# Antibody substitutions against a bacterial DUF1824 family protein

Target sequence: MTETIATRPLSEAERRLAQWMLEQGGPAASSFLEQLACAEATMWRCACGCASFDFKVTGQPVAPPGVGLLGDFMVDEGADSYGVFIYQSDGILSGVEVYGLGGDAPKTLPEPQQLRPLPLGVLG

Starting antibody Fv, numbered sequentially along each chain: VH: EVQLVESGAEVKKPGSSVKVSCKASGGSFRNYTDSWVRQAPGQGLEWMGGIAPYDGKTNYAQKFQGRVTITADRSTSTVYMELSGLRSEDTAVYYCARAPVADWFAANHLWGRGTLVTVSS VL: QSVLTQPPSASGTPGQRVTISCSGSSSNIGENYVYWYQQLPGTAPKLLIYRDNIRASGVPDRFSGSKSGTSASLAISGLRSEDEADYYCATADSDSDTAVFGGGTKLTVL

Computed backbone of the complex, before any changes:
């Protein structure tokens, strides 16, 4: 069953980053590459204007609430550290979240080469 | 810029309850946890409990189990902490704090200014 | 009683290097990242060090964190009078799914 919601194509930056993050996360994360190939973004936008986005996977329902981490990363460029993670819920690719560490969340996505992977914590 | 805005200071009698609110103003990352952390005068920080608003699950420090209730209203971006059976040793500043969900309750990058609760007869 | 043990005080003179220790157990520091907070008098705590050794935004590079086994350390080099504050370590506890703080260290700059 699929739910009809408004979507947009992933931008080149969004697709490139998501693919790289899933490739870094080992077999469990890599298994979601099939879903990424069929994914668009929802129309959701963070009110803060940050670069976080949601997936809608063709042929799957909208992912339910919840955060099953697939990959967890940092960008540490001098004074502008921030975090990025990619996640699923109930086996459905759900989104990419960016967040600031004491500052605002970034308004543009990092390039993959800026990311440093982190081991998953309590939720991983 | 996101700020956590707490409700105002309160003076309470022993045996009563207090409910402190914490509202996120502005936009925010949506996959977060909220915690309540208190600090008695001259003392250290003490984590009381937290909530994951996306599923409503709560975790409480053992010390407060049975006296503290944390709730969230996602529609208003507000989290609440209610502490019952107040005693003089509950006099403290009560902070709300917000962490990315990936770090559970431990990486609080956003903090309220704190709410002083005074328990006095 | 605090699950994470910190010295209650530390001191140094301007320009010196000071370290603050944080001792825990396998279920907390041993399995989870450590975070450090600075609390200036009369203010809310501020995140200083993220995930063992990453400085939060705006934190000078003279602050650094490290972790080994079940212990963590915050180092402040080039000590300045504005560094006088309380410092707390924190982490998750995998056994209870909670957060825990250290007892805090009052840093005095002489």
């Amino acid at each position: 069953m699929t739910e009809t919601i408004a979507t947009r194509p992933l931008s080149e930056a969004e697709r490139r980053l998501a693919q790289w993050m899933l490739e870094q996360g080992g077999p469990a994360a890599s298994s979601f590459l099939e879903q990424l190939a069929c994914a668009e973004a929802t129309m959701w936008r963070c009110a803060c204007g940050c670069a976080s986005f949601d997936f809608k996977v063709t042929g799957q329902p909208v992912a339910p609430p919840g955060v099953g981490l697939l990959g967890d990363f940092m960008v540490d460029e001098g004074a502008d550290s921030y975090g990025v993670f990619i996640y699923q819920s109930d086996g459905i690719l759900s989104g990419v979240e960016v967040y600031g560490l004491g500052g605002d969340a970034p308004k543009t996505l990092p390039e993959p080469q800026q990311l440093r992977p982190l081991p998953l914590g309590v939720l991983g | 810029e996101v700020q956590l805005v707490e409700s105002g200071a309160e003076v309470k009698k022993p045996g009563s309850s207090v409910k402190v609110s914490c509202k996120a103003s502005g936009g925010s990352f949506r996959n977060y946890t909220d915690s309540w952390v208190r600090q008695a005068p001259g003392q250290g920080l003490e984590w009381m409990g937290g909530i994951a608003p996306y599923d409503g699950k709560t975790n409480y420090a053992q010390k407060f189990q049975g006296r503290v209730t944390i709730t969230a209203d996602r529609s208003t971006s507000t989290v609440y902490m209610e502490l019952s059976g107040l005693r003089s040793e509950d006099t403290a500043v009560y902070y709300c704090a917000r962490a990315p969900v990936a770090d559970w309750f431990a990486a609080n990058h956003l903090w309220g200014r704190g709410t002083l609760v005074t328990v006095s007869s | 009683q605090s699950v994470l043990t910190q010295p209650p005080s530390a001191s140094g003179t301007p320009g010196q290097r000071v370290t603050i220790s944080c001792s825990g157990s396998s279920s907390n520091i041993g399995e989870n990242y450590v975070y450090w907070y600075q609390q200036l008098p009369g203010t809310a705590p501020k995140l200083l060090i993220y995930r063992d050794n990453i400085r939060a935004s705006g934190v000078p590079d003279r602050f650094s964190g490290s972790k080994s086994g079940t212990s963590a350390s915050l180092a402040i080099s080039g000590l300045r009078s504005e560094d006088e504050a309380d410092y707390y370590c924190a982490t998750a506890d995998s056994d209870s799914d909670t957060a825990v703080f250290g007892g805090g260290t009052k840093l005095t700059v002489l």

All structures and binding changes described here are computational predictions, unconfirmed by measurement.

## A to P at VH position 102

What does proline do in CDR-H3? It is expected to help. A102 rests against target L69 and F85, and proline keeps both while reaching D72. Its ring may fill the space better and stiffen the loop. Elsewhere, VL S57 gains a hydrogen bond to target D80. This variant becomes the parent sequence.

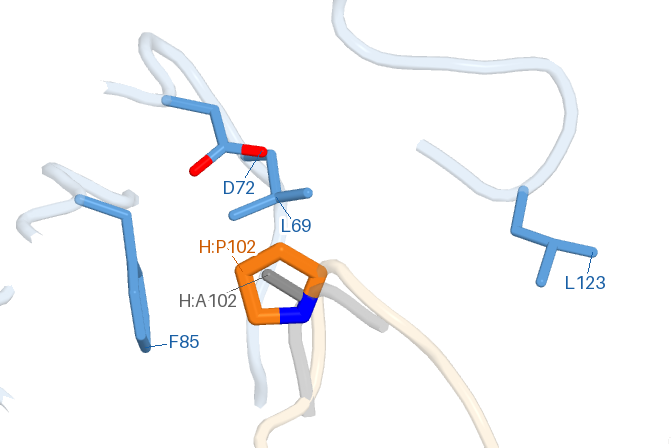
VH A to P at position 102 beside target L69, D72, F85 and L123, with the old side chain gray, the new one orange and target residues blue. Each close-up shows one of several predicted models, with close polar atoms joined by dashes; a bond that most other predictions lack is treated as absent in the text.

## Y to S at VH position 54

How does CDR-H2 respond to a smaller side chain? Predicted binding is about the same. Tyrosine lies against target G66 and V67, whereas serine only grazes P65 and G66, so the ring's packing seems dispensable. The parent sequence stays.

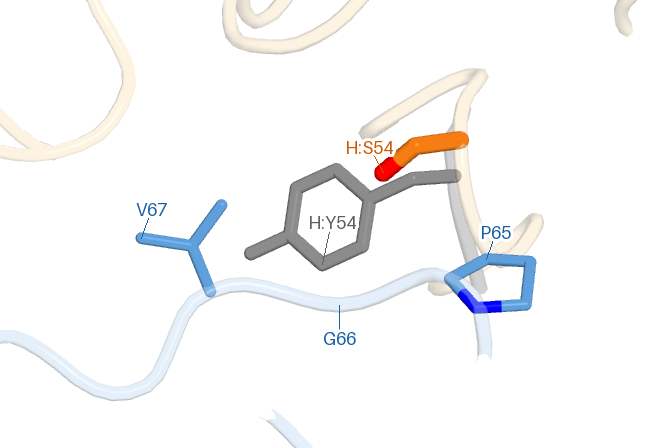
VH Y to S at position 54, with target P65, G66 and V67.

## N to G at VL position 32

Does removing this CDR-L1 side chain matter? Little change is expected. Asparagine merely brushes target V122 and glycine makes no lasting contact, so there is probably little to lose. The substitution is not kept.

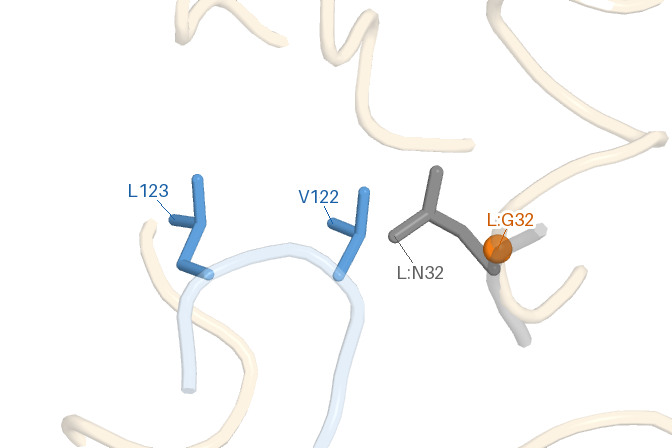
VL N to G at position 32, with target V122 and L123.

## Y to S at VH position 54 and D to N at VH position 103

What if serine in CDR-H2 accompanies asparagine in CDR-H3? The pair is expected to help. Serine again gives up the packing on target G66 and V67, while position 103 shifts from skimming target Y99 to skimming L123. Nearby, VH P102 gains target V67, VH V101 trades V67 for F85, and VH W104 reaches G124.

Since serine alone makes little difference, removing the charge at 103 plausibly contributes, though asparagine is never tried alone. Both substitutions enter the parent sequence.

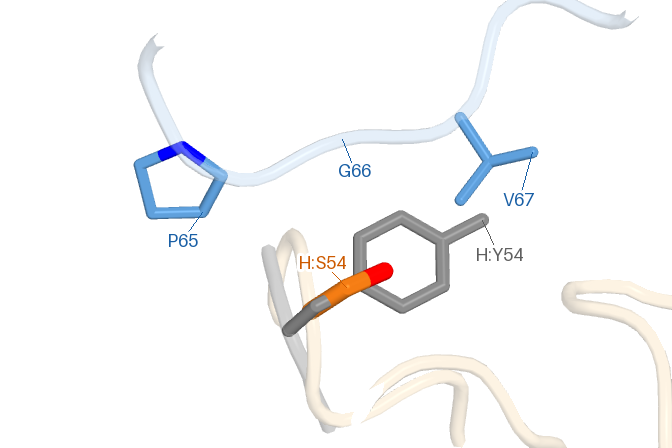
VH Y to S at position 54, with target P65, G66 and V67.

## S to T at VL position 96

What comes of an extra methyl group in CDR-L3? It is expected to make no real difference. Neither residue holds a steady contact with the target, and the parent sequence keeps serine.

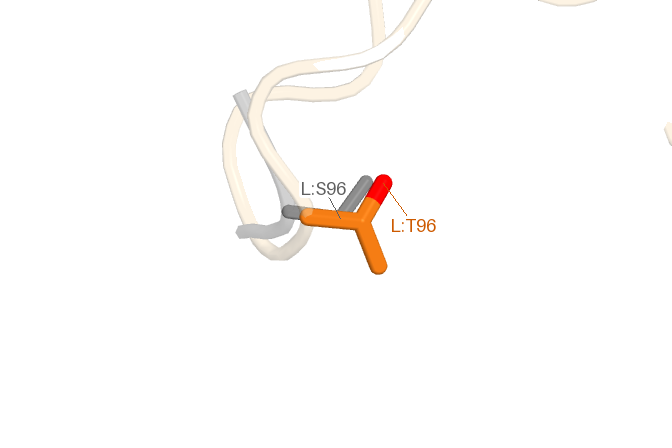
VL S to T at position 96, with no target residue near enough to draw.

## H to D at VH position 109

How does aspartate compare with histidine in CDR-H3? Predicted binding holds about level. Histidine hydrogen-bonds to the backbone of target G100, aspartate bonds to that of G102, and both lie against L101. One bond to this loop apparently substitutes for another. Histidine stays.

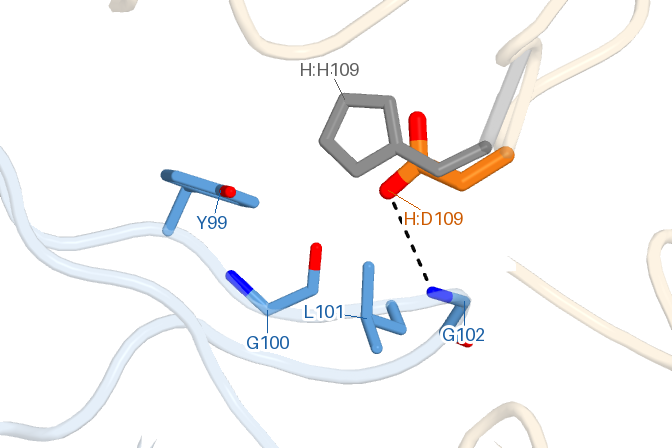
VH H to D at position 109, with target Y99, G100, L101 and G102.

## W to D at VH position 104

What happens when a bulky CDR-H3 aromatic becomes a small acid? The change is expected to help. Tryptophan leans on target G124, while aspartate has no steady partner. VL Y33 and Y35 lose target V122 and G124, and VL S57 loses its bond to D80, but VL G58 gains a backbone hydrogen bond with A79.

Removing the bulk may let the antibody settle differently, although the contacts do not clearly explain the gain. This variant becomes the parent sequence.

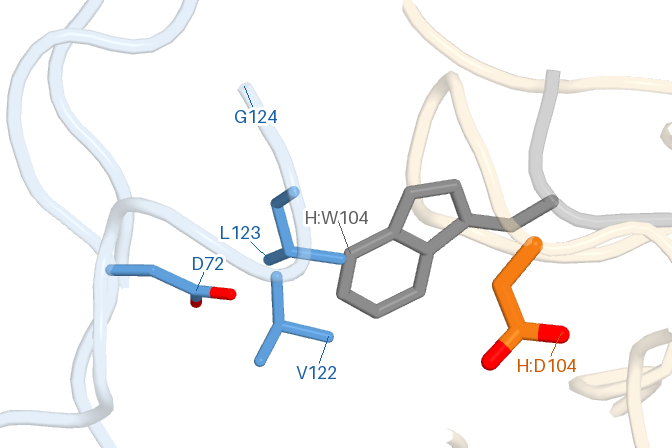
VH W to D at position 104, with target D72, V122, L123 and G124.

## V to A at VH position 101 and S to L at VL position 57

What follows from shrinking a CDR-H3 residue while enlarging one in CDR-L2? Together they are expected to hurt. Valine packs against target Y99, which alanine hardly reaches. Leucine retains serine's backbone hydrogen bond with target L101 and its contact with G102. Lost packing on Y99 is a plausible cause, but the two effects cannot be separated. Neither substitution is kept.

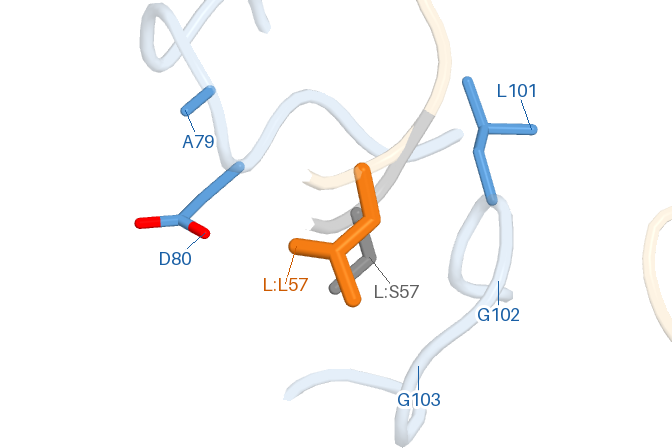
VL S to L at position 57, with target A79, D80, L101, G102 and G103.

## Y to L at VL position 50

How does leucine fare at this framework position? It is expected to hurt badly. Tyrosine nestles against target M74, Y99 and L101 and hydrogen-bonds to Y99, whereas leucine retains only L101. The contact of VL A56 with target L101 and the bond from VL G58 to A79 also disappear, suggesting that tyrosine steadies the surrounding patch. The parent sequence is unchanged.

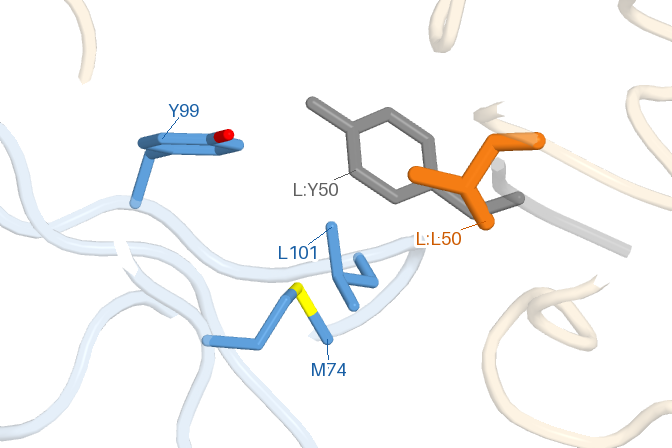
VL Y to L at position 50, with target M74, Y99 and L101.

## Y to M at VL position 50

What about flexible methionine in the same place? It too is expected to hurt greatly. It touches only target L101, and the same neighboring contacts vanish. Hydrophobicity alone seems unable to replace a flat ring bearing a hydroxyl. Tyrosine stays.

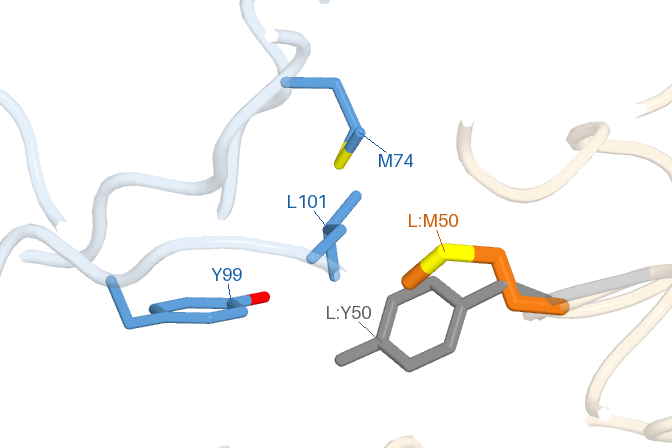
VL Y to M at position 50, with target M74, Y99 and L101 and the old binder overlaid on the new pose.

## I to A at VL position 54

What is the effect of trimming this CDR-L2 side chain? It is expected to hurt. Isoleucine covers target M74, while alanine scarcely meets it, probably leaving the nonpolar methionine more exposed. The parent sequence keeps isoleucine.

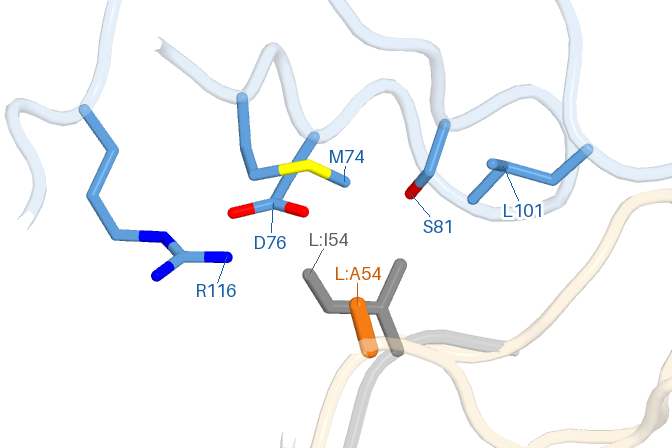
VL I to A at position 54, with target M74, D76, S81, L101 and R116.

## P to F at VH position 100 and H to G at VH position 109

How does CDR-H3 take to a redistribution of bulk? The combination is expected to hurt. Phenylalanine extends proline's contact with target Y99 to G100 and L101, but glycine gives up histidine's bond to G100 and packing on L101. VL G58 also loses its bond to target A79. The added packing may not offset these losses, or the loop may become too flexible. Neither substitution can be blamed alone, and both are dropped.

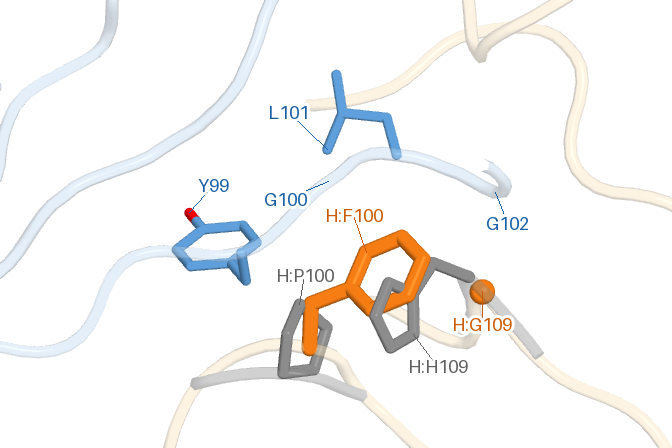
VH P to F at position 100 and H to G at position 109, with target Y99, G100, L101 and G102.

## H to F at VH position 109

What does a nonpolar ring do here? It is expected to hurt, even though an unfavorable approach between VH E1 and target D104 disappears. Phenylalanine rests on target G100 and L101 but cannot reproduce histidine's hydrogen bond. Alongside the aspartate result, this suggests that the position needs a polar partner for the target backbone. Histidine remains.

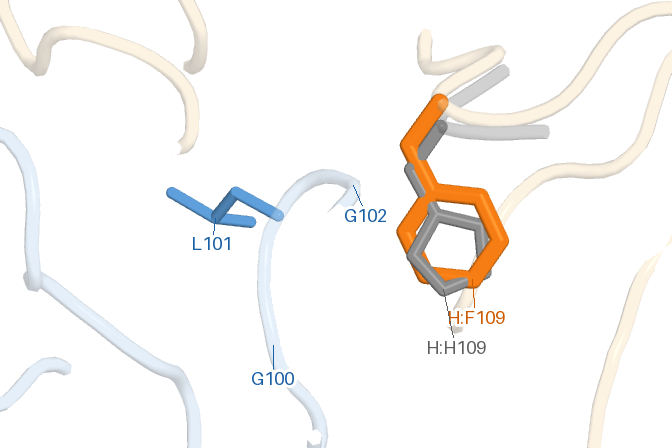
VH H to F at position 109, with target G100, L101 and G102.

## Y to D at VL position 50 and A to S at VL position 56

How do two small polar residues suit this patch? They are expected to hurt severely. Aspartate loses tyrosine's contacts with target M74 and Y99, and both new residues only skim L101, where the old ones pack. VL G58 again loses target A79. The earlier variants at 50 make tyrosine's removal the likely main cause, leaving serine's share unknown. The parent sequence stands.

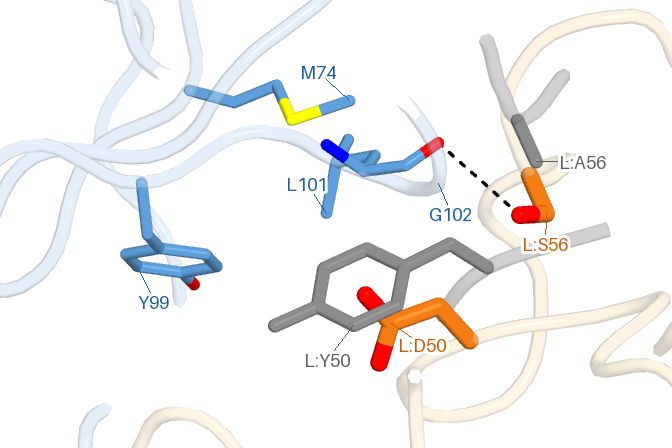
VL Y to D at position 50 and A to S at position 56, with target M74, Y99, L101 and G102.

## The resulting design

The best design carries four VH substitutions: Y to S at position 54, A to P at 102, D to N at 103 and W to D at 104. It is predicted to bind far better than the start, with a confidently modelled interface.

Its sequence: VH: EVQLVESGAEVKKPGSSVKVSCKASGGSFRNYTDSWVRQAPGQGLEWMGGIAPSDGKTNYAQKFQGRVTITADRSTSTVYMELSGLRSEDTAVYYCARAPVPNDFAANHLWGRGTLVTVSS VL: QSVLTQPPSASGTPGQRVTISCSGSSSNIGENYVYWYQQLPGTAPKLLIYRDNIRASGVPDRFSGSKSGTSASLAISGLRSEDEADYYCATADSDSDTAVFGGGTKLTVL

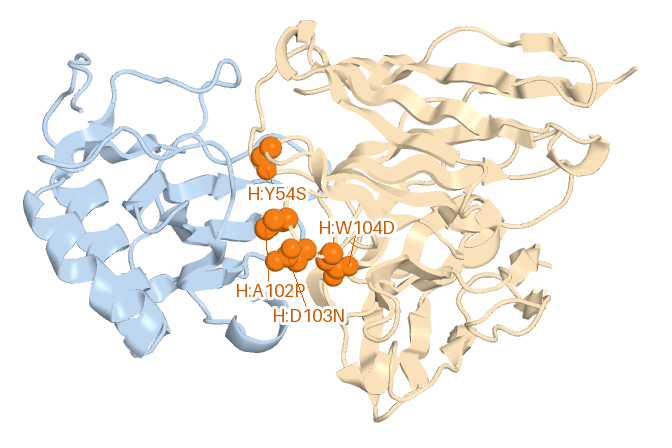
The whole final complex, with the target pale blue, the binder pale orange and side chains that differ from the start as orange spheres.

## What this target wants from a binder

The predictions favor covering target M74, Y99 and L101, above all with tyrosine at VL 50, supported by a sizeable hydrophobic residue at VL 54. At VH 109, they favor a side chain that hydrogen-bonds to the target's G100–G102 backbone.

In CDR-H3, they favor proline at 102 and aspartate over tryptophan at 104. Evidence for valine at 101 and asparagine at 103 comes only from paired substitutions; in the final model, that asparagine bonds to the backbone of target L123.

The model also has salt bridges from VH R30 to target D54 and VL R51 to target D72, plus hydrogen bonds from VH N31 to target Y87 and E97, though no variant tests these positions. VH 54, VL 32 and VL 96 tolerate the substitutions tried.

The changes to avoid, on these predictions, are replacing VL Y50, shrinking VL I54 and removing the hydrogen-bonding group at VH 109.